Substitutions in a minibinder against a COMM domain-containing protein

The target is a COMM domain-containing protein from Spirurina.

Target sequence: MKFHFVGGLDCPDWILAEMTSLSKLPVLKFKNWCSSCIECLISGRTEWNDEQLRILNADKTFDDESLKGMLAALTFILEKATKSACSARDLELEMQQLGLPAEHCKQLTKIYAMNLEELKSVLLSNFPRASSLAISSVDAKEEGTGKVYIMNMRTNNHEDVSVMLSDAKLNYLVHELSQAMDVIEPFIRNITSERH

Starting binder: PSRPEQELIEAAVEHMRLLMDPGATAREADRAGIEMARQLRRARGLDPDISDEALMDELLDDSFPEALKEVNPELYEAYMRVVNGQ

Every structure and binding outcome here comes from computation, and none has been measured.

Per the model, binding drops sharply from the starting design with isoleucine in place of Asp30, in the binder's second helix. The aspartate rests against target Val27 and hydrogen bonds to its backbone, whereas the isoleucine design cannot be placed on the target with confidence. A hydrocarbon side chain cannot make that bond, which may explain the loss. The starting sequence remains the working design.

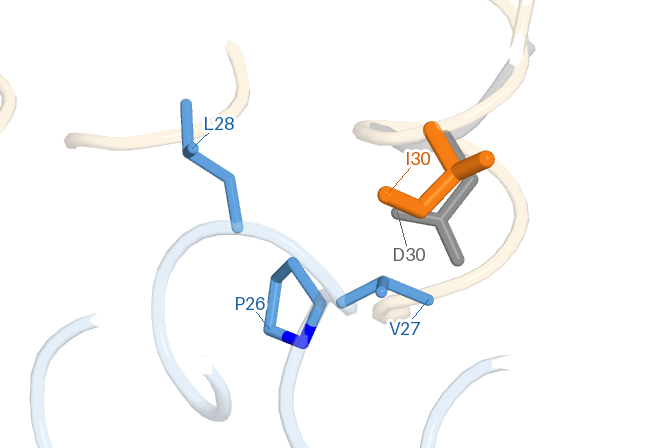
Isoleucine in place of Asp30, laid onto the earlier pose, with the old side chain gray, the new one orange, and target Pro26, Val27 and Leu28 blue. Throughout, dashed lines are the polar contacts of just the one model drawn; the text follows the consensus of the predictions, so the two can differ.

The design with glutamine in place of Arg31, also in the second helix, is predicted to bind more tightly than the working design. Neither side chain keeps a consistent contact with the target, so the contacts do not explain the gain. Shedding a positive charge might help against a site rich in lysines. Gln31 is carried forward.

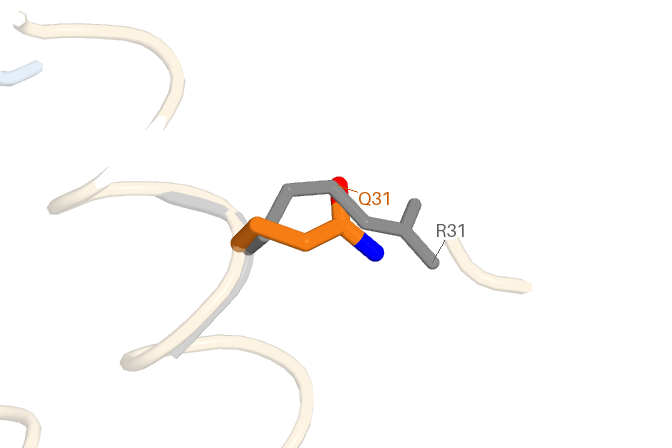
Glutamine in place of Arg31, with no target residue near enough to draw.

Valine in place of Ala29, in the same helix, gives a binder that is likely tighter than the working design, by prediction. Both residues sit against target Pro26, and the larger valine may cover its nonpolar ring better. Elsewhere, binder Leu19 shifts from target Pro26 to Leu28, and binder Met20 picks up target Ala58, so the benefit could be partly indirect. Val29 joins the working design.

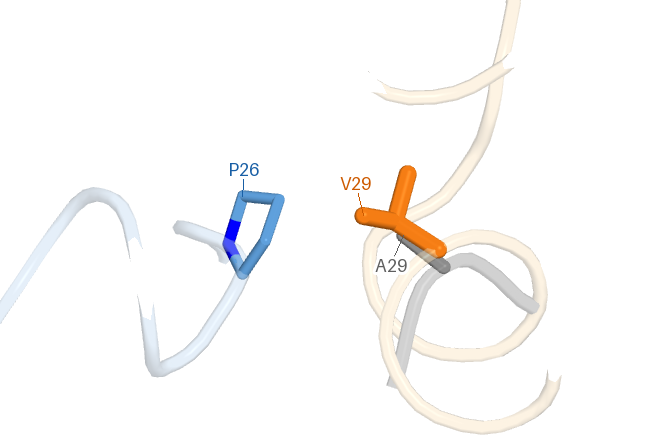
Valine in place of Ala29, beside target Pro26.

If we put isoleucine in place of Val13, in the first helix, we can expect binding to stay about level. Neither residue has a lasting contact with the target. Binder Met20 loses its touch on target Ala58, which suggests that this contact counts for little. The working design keeps Val13.

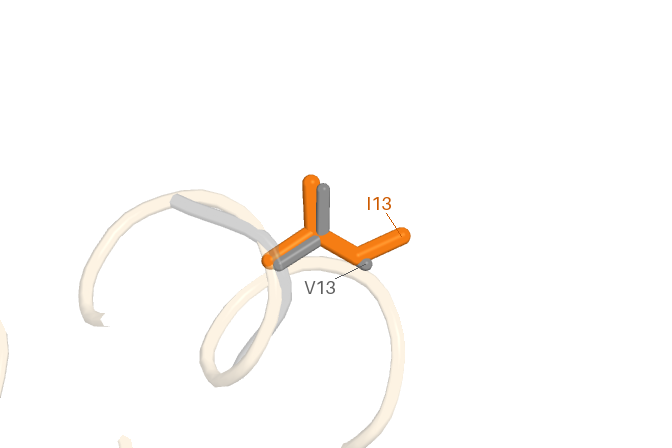
Isoleucine in place of Val13, with no target residue close enough to show.

Predicted binding with phenylalanine in place of Asp30 is greatly reduced. In the working design, the aspartate lies against target Pro26 and Val27 and bonds to the Val27 backbone. With phenylalanine, no reliable bound arrangement emerges. Those nonpolar neighbors might seem to invite a ring, but the backbone apparently needs a polar partner. Asp30 stays.

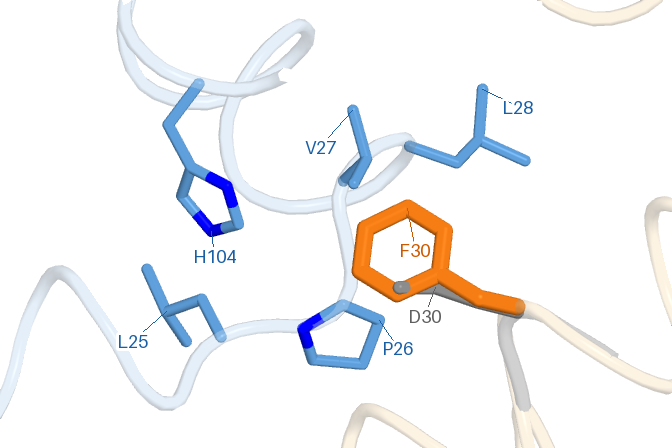
Phenylalanine in place of Asp30, overlaid on the earlier pose with target Leu25, Pro26, Val27, Leu28 and His104.

According to the model, tyrosine in place of Val83, in the fifth helix, moves binding far below that of the working design. Valine touches target Leu28 and has a backbone hydrogen bond with target Asn32. Tyrosine still touches Leu28, and both leans on and hydrogen bonds to Asn32, while binder Met20 leaves target Ala58. These contacts hardly explain so large a loss, though the ring may be too bulky here. Val83 is retained.

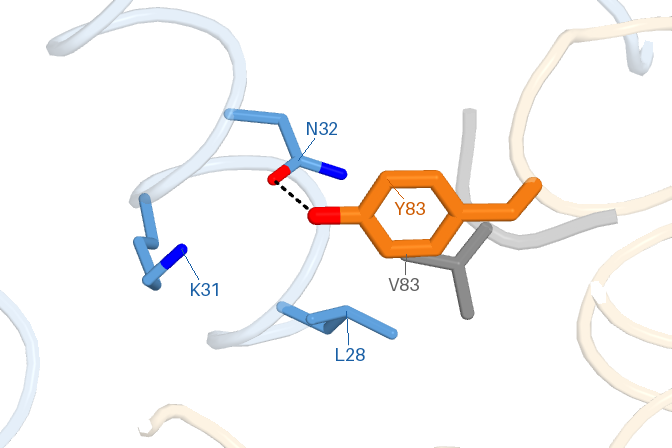
Tyrosine in place of Val83, with target Leu28, Lys31 and Asn32.

The design carrying tyrosine in place of His15, in the first helix, is computed to bind more tightly than the working design. Histidine only grazes target Leu28, whereas tyrosine settles against it. The larger ring plausibly buries more of this leucine, which binder Leu19, Leu60 and Val83 also contact. Tyr15 is carried forward alongside Val29 and Gln31.

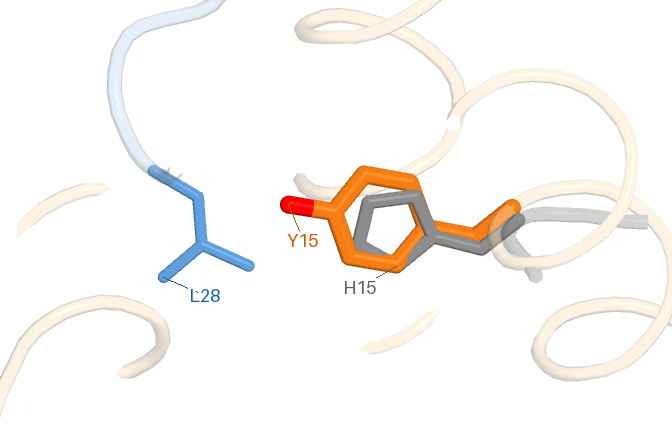
Tyrosine in place of His15, next to target Leu28.

Methionine in place of Asp30 yields a binder predicted to be far looser than the working design. The aspartate's hold on target Pro26 and Val27 gives way to a complex the model is unsure of. Methionine is flexible and unbranched, so its failure points more toward the missing backbone hydrogen bond than toward awkward shape. The substitution is dropped.

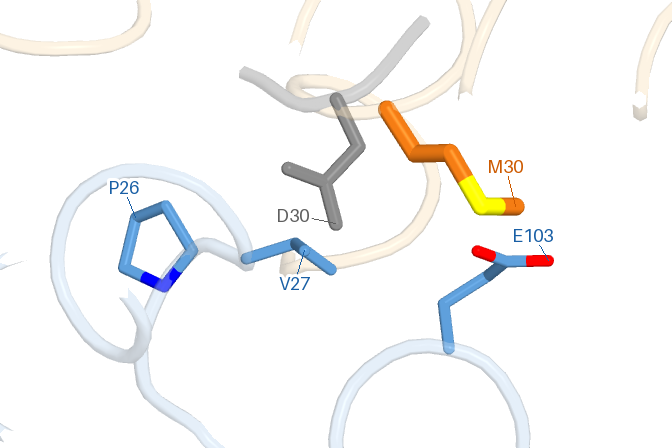
Methionine in place of Asp30, with target Pro26, Val27 and Glu103.

If we introduce phenylalanine in place of Met56, in the third helix, the prediction is looser binding. Methionine lies against target Glu103, and phenylalanine keeps that contact while also reaching target Val27. An added contact is evidently no guarantee of a gain, and the rigid ring may fit less comfortably than the flexible chain. Met56 remains.

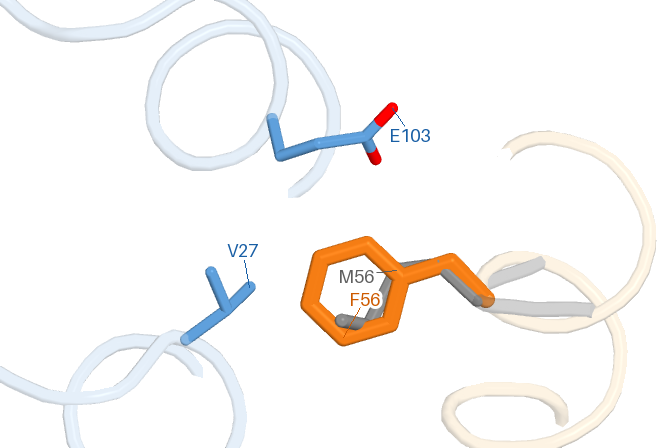
Phenylalanine in place of Met56, near target Val27 and Glu103.

Modelled binding with tryptophan in place of Asp30 is much reduced. Where aspartate fits against target Pro26 and Val27, tryptophan leaves the binder without a dependable placement. Its ring NH can donate a hydrogen bond but cannot stand in for a carboxylate as an acceptor, and its bulk may add to the trouble. The working design is unchanged.

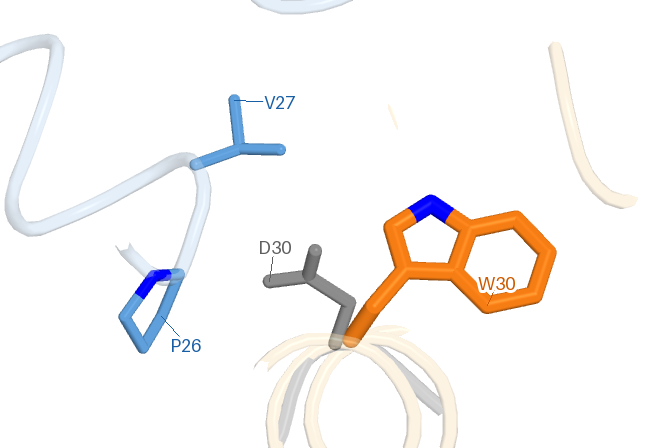
Tryptophan in place of Asp30, superimposed on the earlier pose with target Pro26 and Val27.

In the model, binding moves down from the working design with phenylalanine in place of Tyr79, in the fifth helix. Either ring only brushes target Leu28, and binder Ala26 gains a contact with target Lys24, so the contacts offer no clear cause. The lost hydroxyl might support the binder's own fold, but that is a guess. Tyr79 is kept.

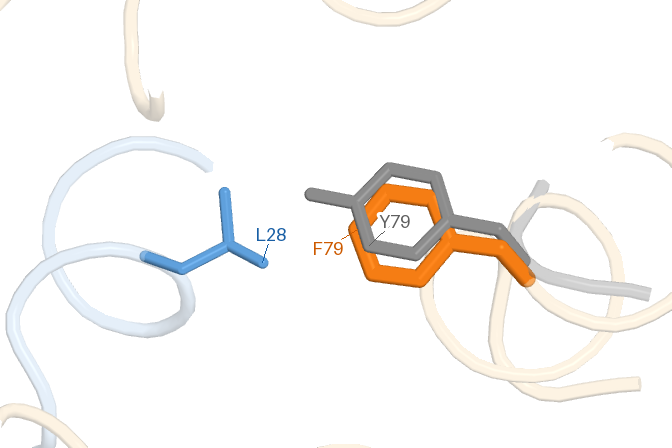
Phenylalanine in place of Tyr79, with target Leu28.

The design with arginine in place of Leu60, in the third helix, is predicted to bind far less tightly than the working design. Leucine nestles among target Val27, Leu28, Lys31 and Gln107 and has a backbone hydrogen bond with that lysine. The arginine design finds no convincing way to sit on the target. A long, positive side chain probably suits neither the nonpolar patch nor the lysine beside it. Leu60 stays.

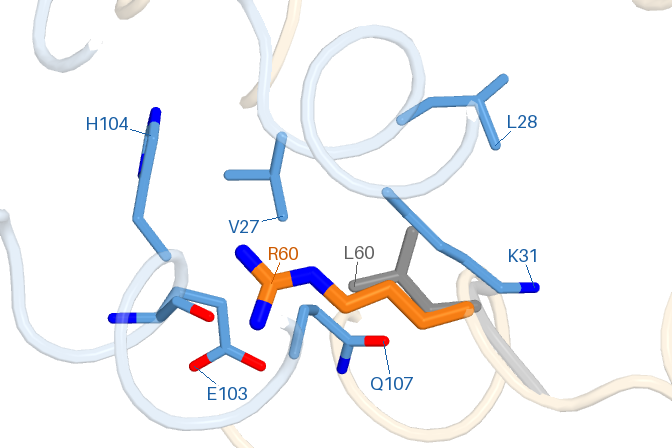
Arginine in place of Leu60, laid onto the earlier pose with target Val27, Leu28, Lys31, Glu103, His104 and Gln107.

Arginine in place of Asp57, also in the third helix, makes a binder expected to be looser than the working design. Aspartate sits near the like charge of target Glu103 but forms a salt bridge with target Lys106. Arginine gives up the bridge and brings its own positive charge near Lys106, and binder Leu19 stops resting on target Lys29. Escaping the glutamate's repulsion seems not to repay those costs, so Asp57 is retained.

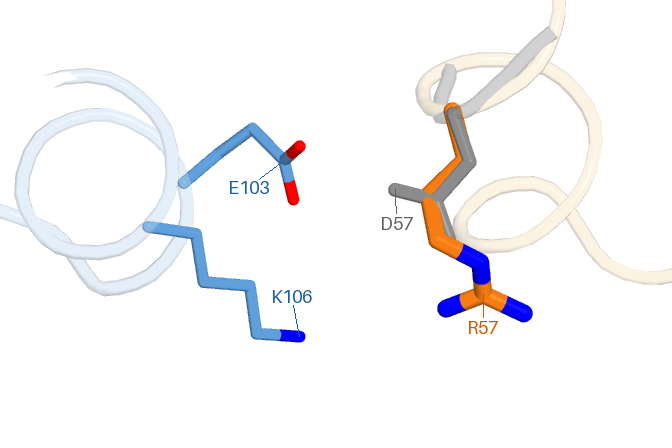
Arginine in place of Asp57, with target Glu103 and Lys106.

If we use threonine in place of Pro22, in the loop between the binder's first two helices, we see looser binding in the model. Proline presses against target Thr61, while threonine only skims target Asp59 and Thr61. The proline ring may supply both a snug contact and a stiffer loop. The working design keeps Pro22.

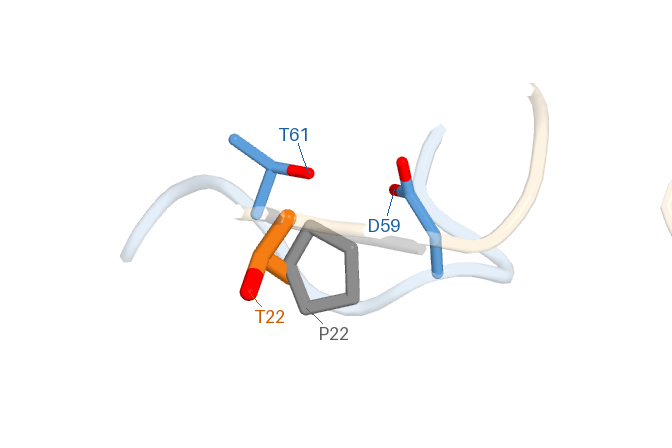
Threonine in place of Pro22, near target Asp59 and Thr61.

Computed binding with arginine in place of Pro22 is sharply reduced. Arginine trades the contact with target Thr61 for one with target Lys60 and a hydrogen bond to the backbone of target Asp59. Meanwhile, binder Leu19 loses its packing against target Lys29, and binder Val83 loses its backbone hydrogen bond with target Asn32. The new contacts may come at the price of disturbing how the rest of the binder sits. Pro22 stays.

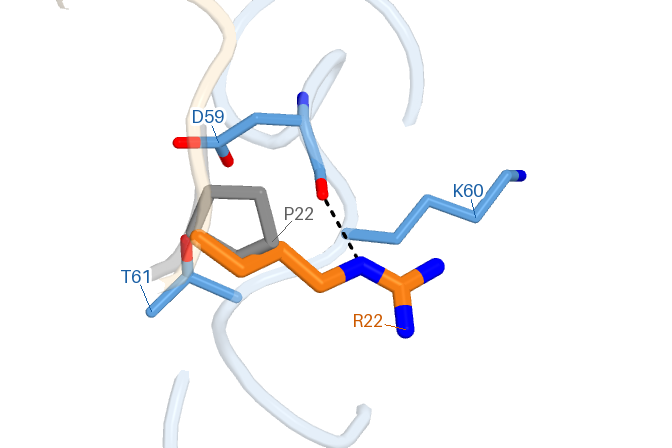
Arginine in place of Pro22, with target Asp59, Lys60 and Thr61.

Per the model, alanine in place of Asp30 sends binding far below that of the working design. Without the aspartate against target Pro26 and Val27, the bound arrangement is again uncertain. Alanine is too small for crowding to be a likely cause. Like isoleucine, phenylalanine, methionine and tryptophan, it lacks the carboxylate that bonds to the Val27 backbone, which is the simplest inference covering them all. Asp30 is kept.

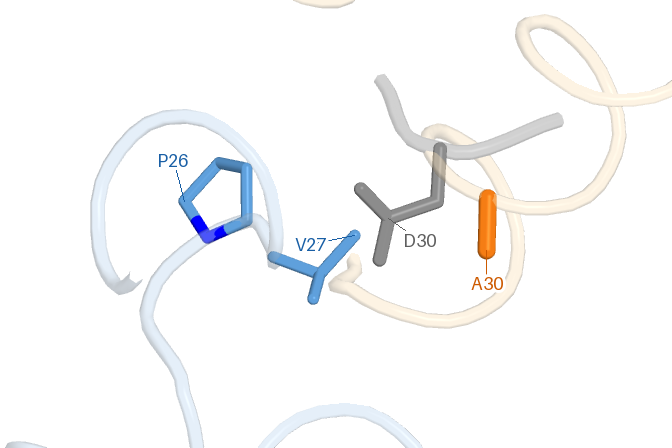
Alanine in place of Asp30, beside target Pro26 and Val27.

The design with tryptophan in place of Leu60 is predicted to bind much less tightly than the working design. Leucine's fit among target Val27, Leu28, Lys31 and Gln107 is replaced by no trustworthy complex at all. Since a largely nonpolar ring fails here as arginine does, size and shape probably matter, beyond any effect of charge. Leu60 remains.

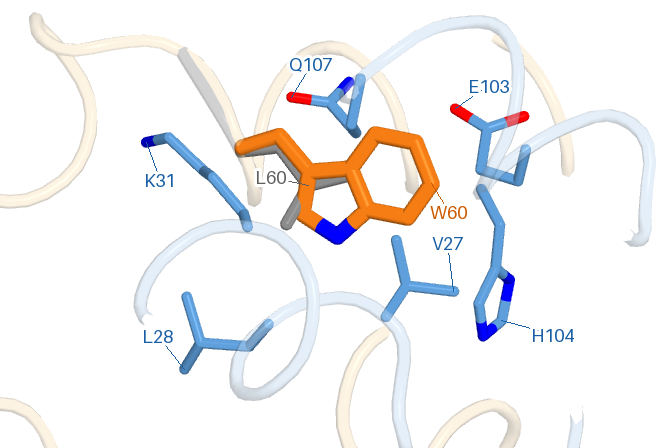
Tryptophan in place of Leu60, overlaid on the earlier pose with target Val27, Leu28, Lys31, Glu103, His104 and Gln107.

The best design overall has tyrosine in place of His15, valine in place of Ala29 and glutamine in place of Arg31. It is predicted to bind far better than the starting binder, and its interface is modelled with confidence.

Final binder: PSRPEQELIEAAVEYMRLLMDPGATAREVDQAGIEMARQLRRARGLDPDISDEALMDELLDDSFPEALKEVNPELYEAYMRVVNGQ

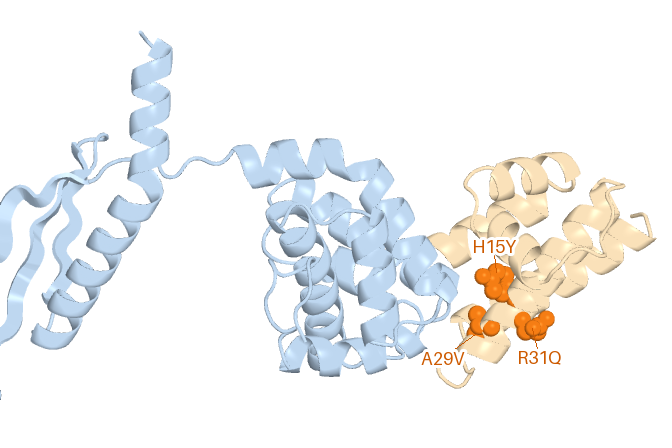
The whole final complex, with the target pale blue, the binder pale orange and the side chains that differ from the start as orange spheres.

The predictions favor a binder that covers the target's nonpolar Pro26, Val27 and Leu28 while offering a polar partner to the Val27 backbone. Binder Asp30 supplies that partner, and binder Leu60 supplies a medium-sized aliphatic side chain among target Val27, Leu28, Lys31 and Gln107. Around these apparent anchors, modest increases in size are favored at binder Tyr15, against target Leu28, and binder Val29, against target Pro26. Glutamine is preferred to arginine at binder position 31, despite having no steady contact.

Elsewhere on the binder, the predictions favor a compact Val83 by target Leu28 and Asn32, a rigid Pro22 against target Thr61, a flexible Met56 by target Glu103, and an acidic Asp57 facing target Lys106. Binder Leu19 and Ala26 add packing, and binder Asp62 forms a salt bridge with target Lys31, though no substitution tests these. The changes to avoid are nonpolar residues at binder position 30, bulkier ones at 56, 60 or 83, a positive charge at 57, and loss of Pro22 or the Tyr79 hydroxyl, even when the replacement makes a new contact.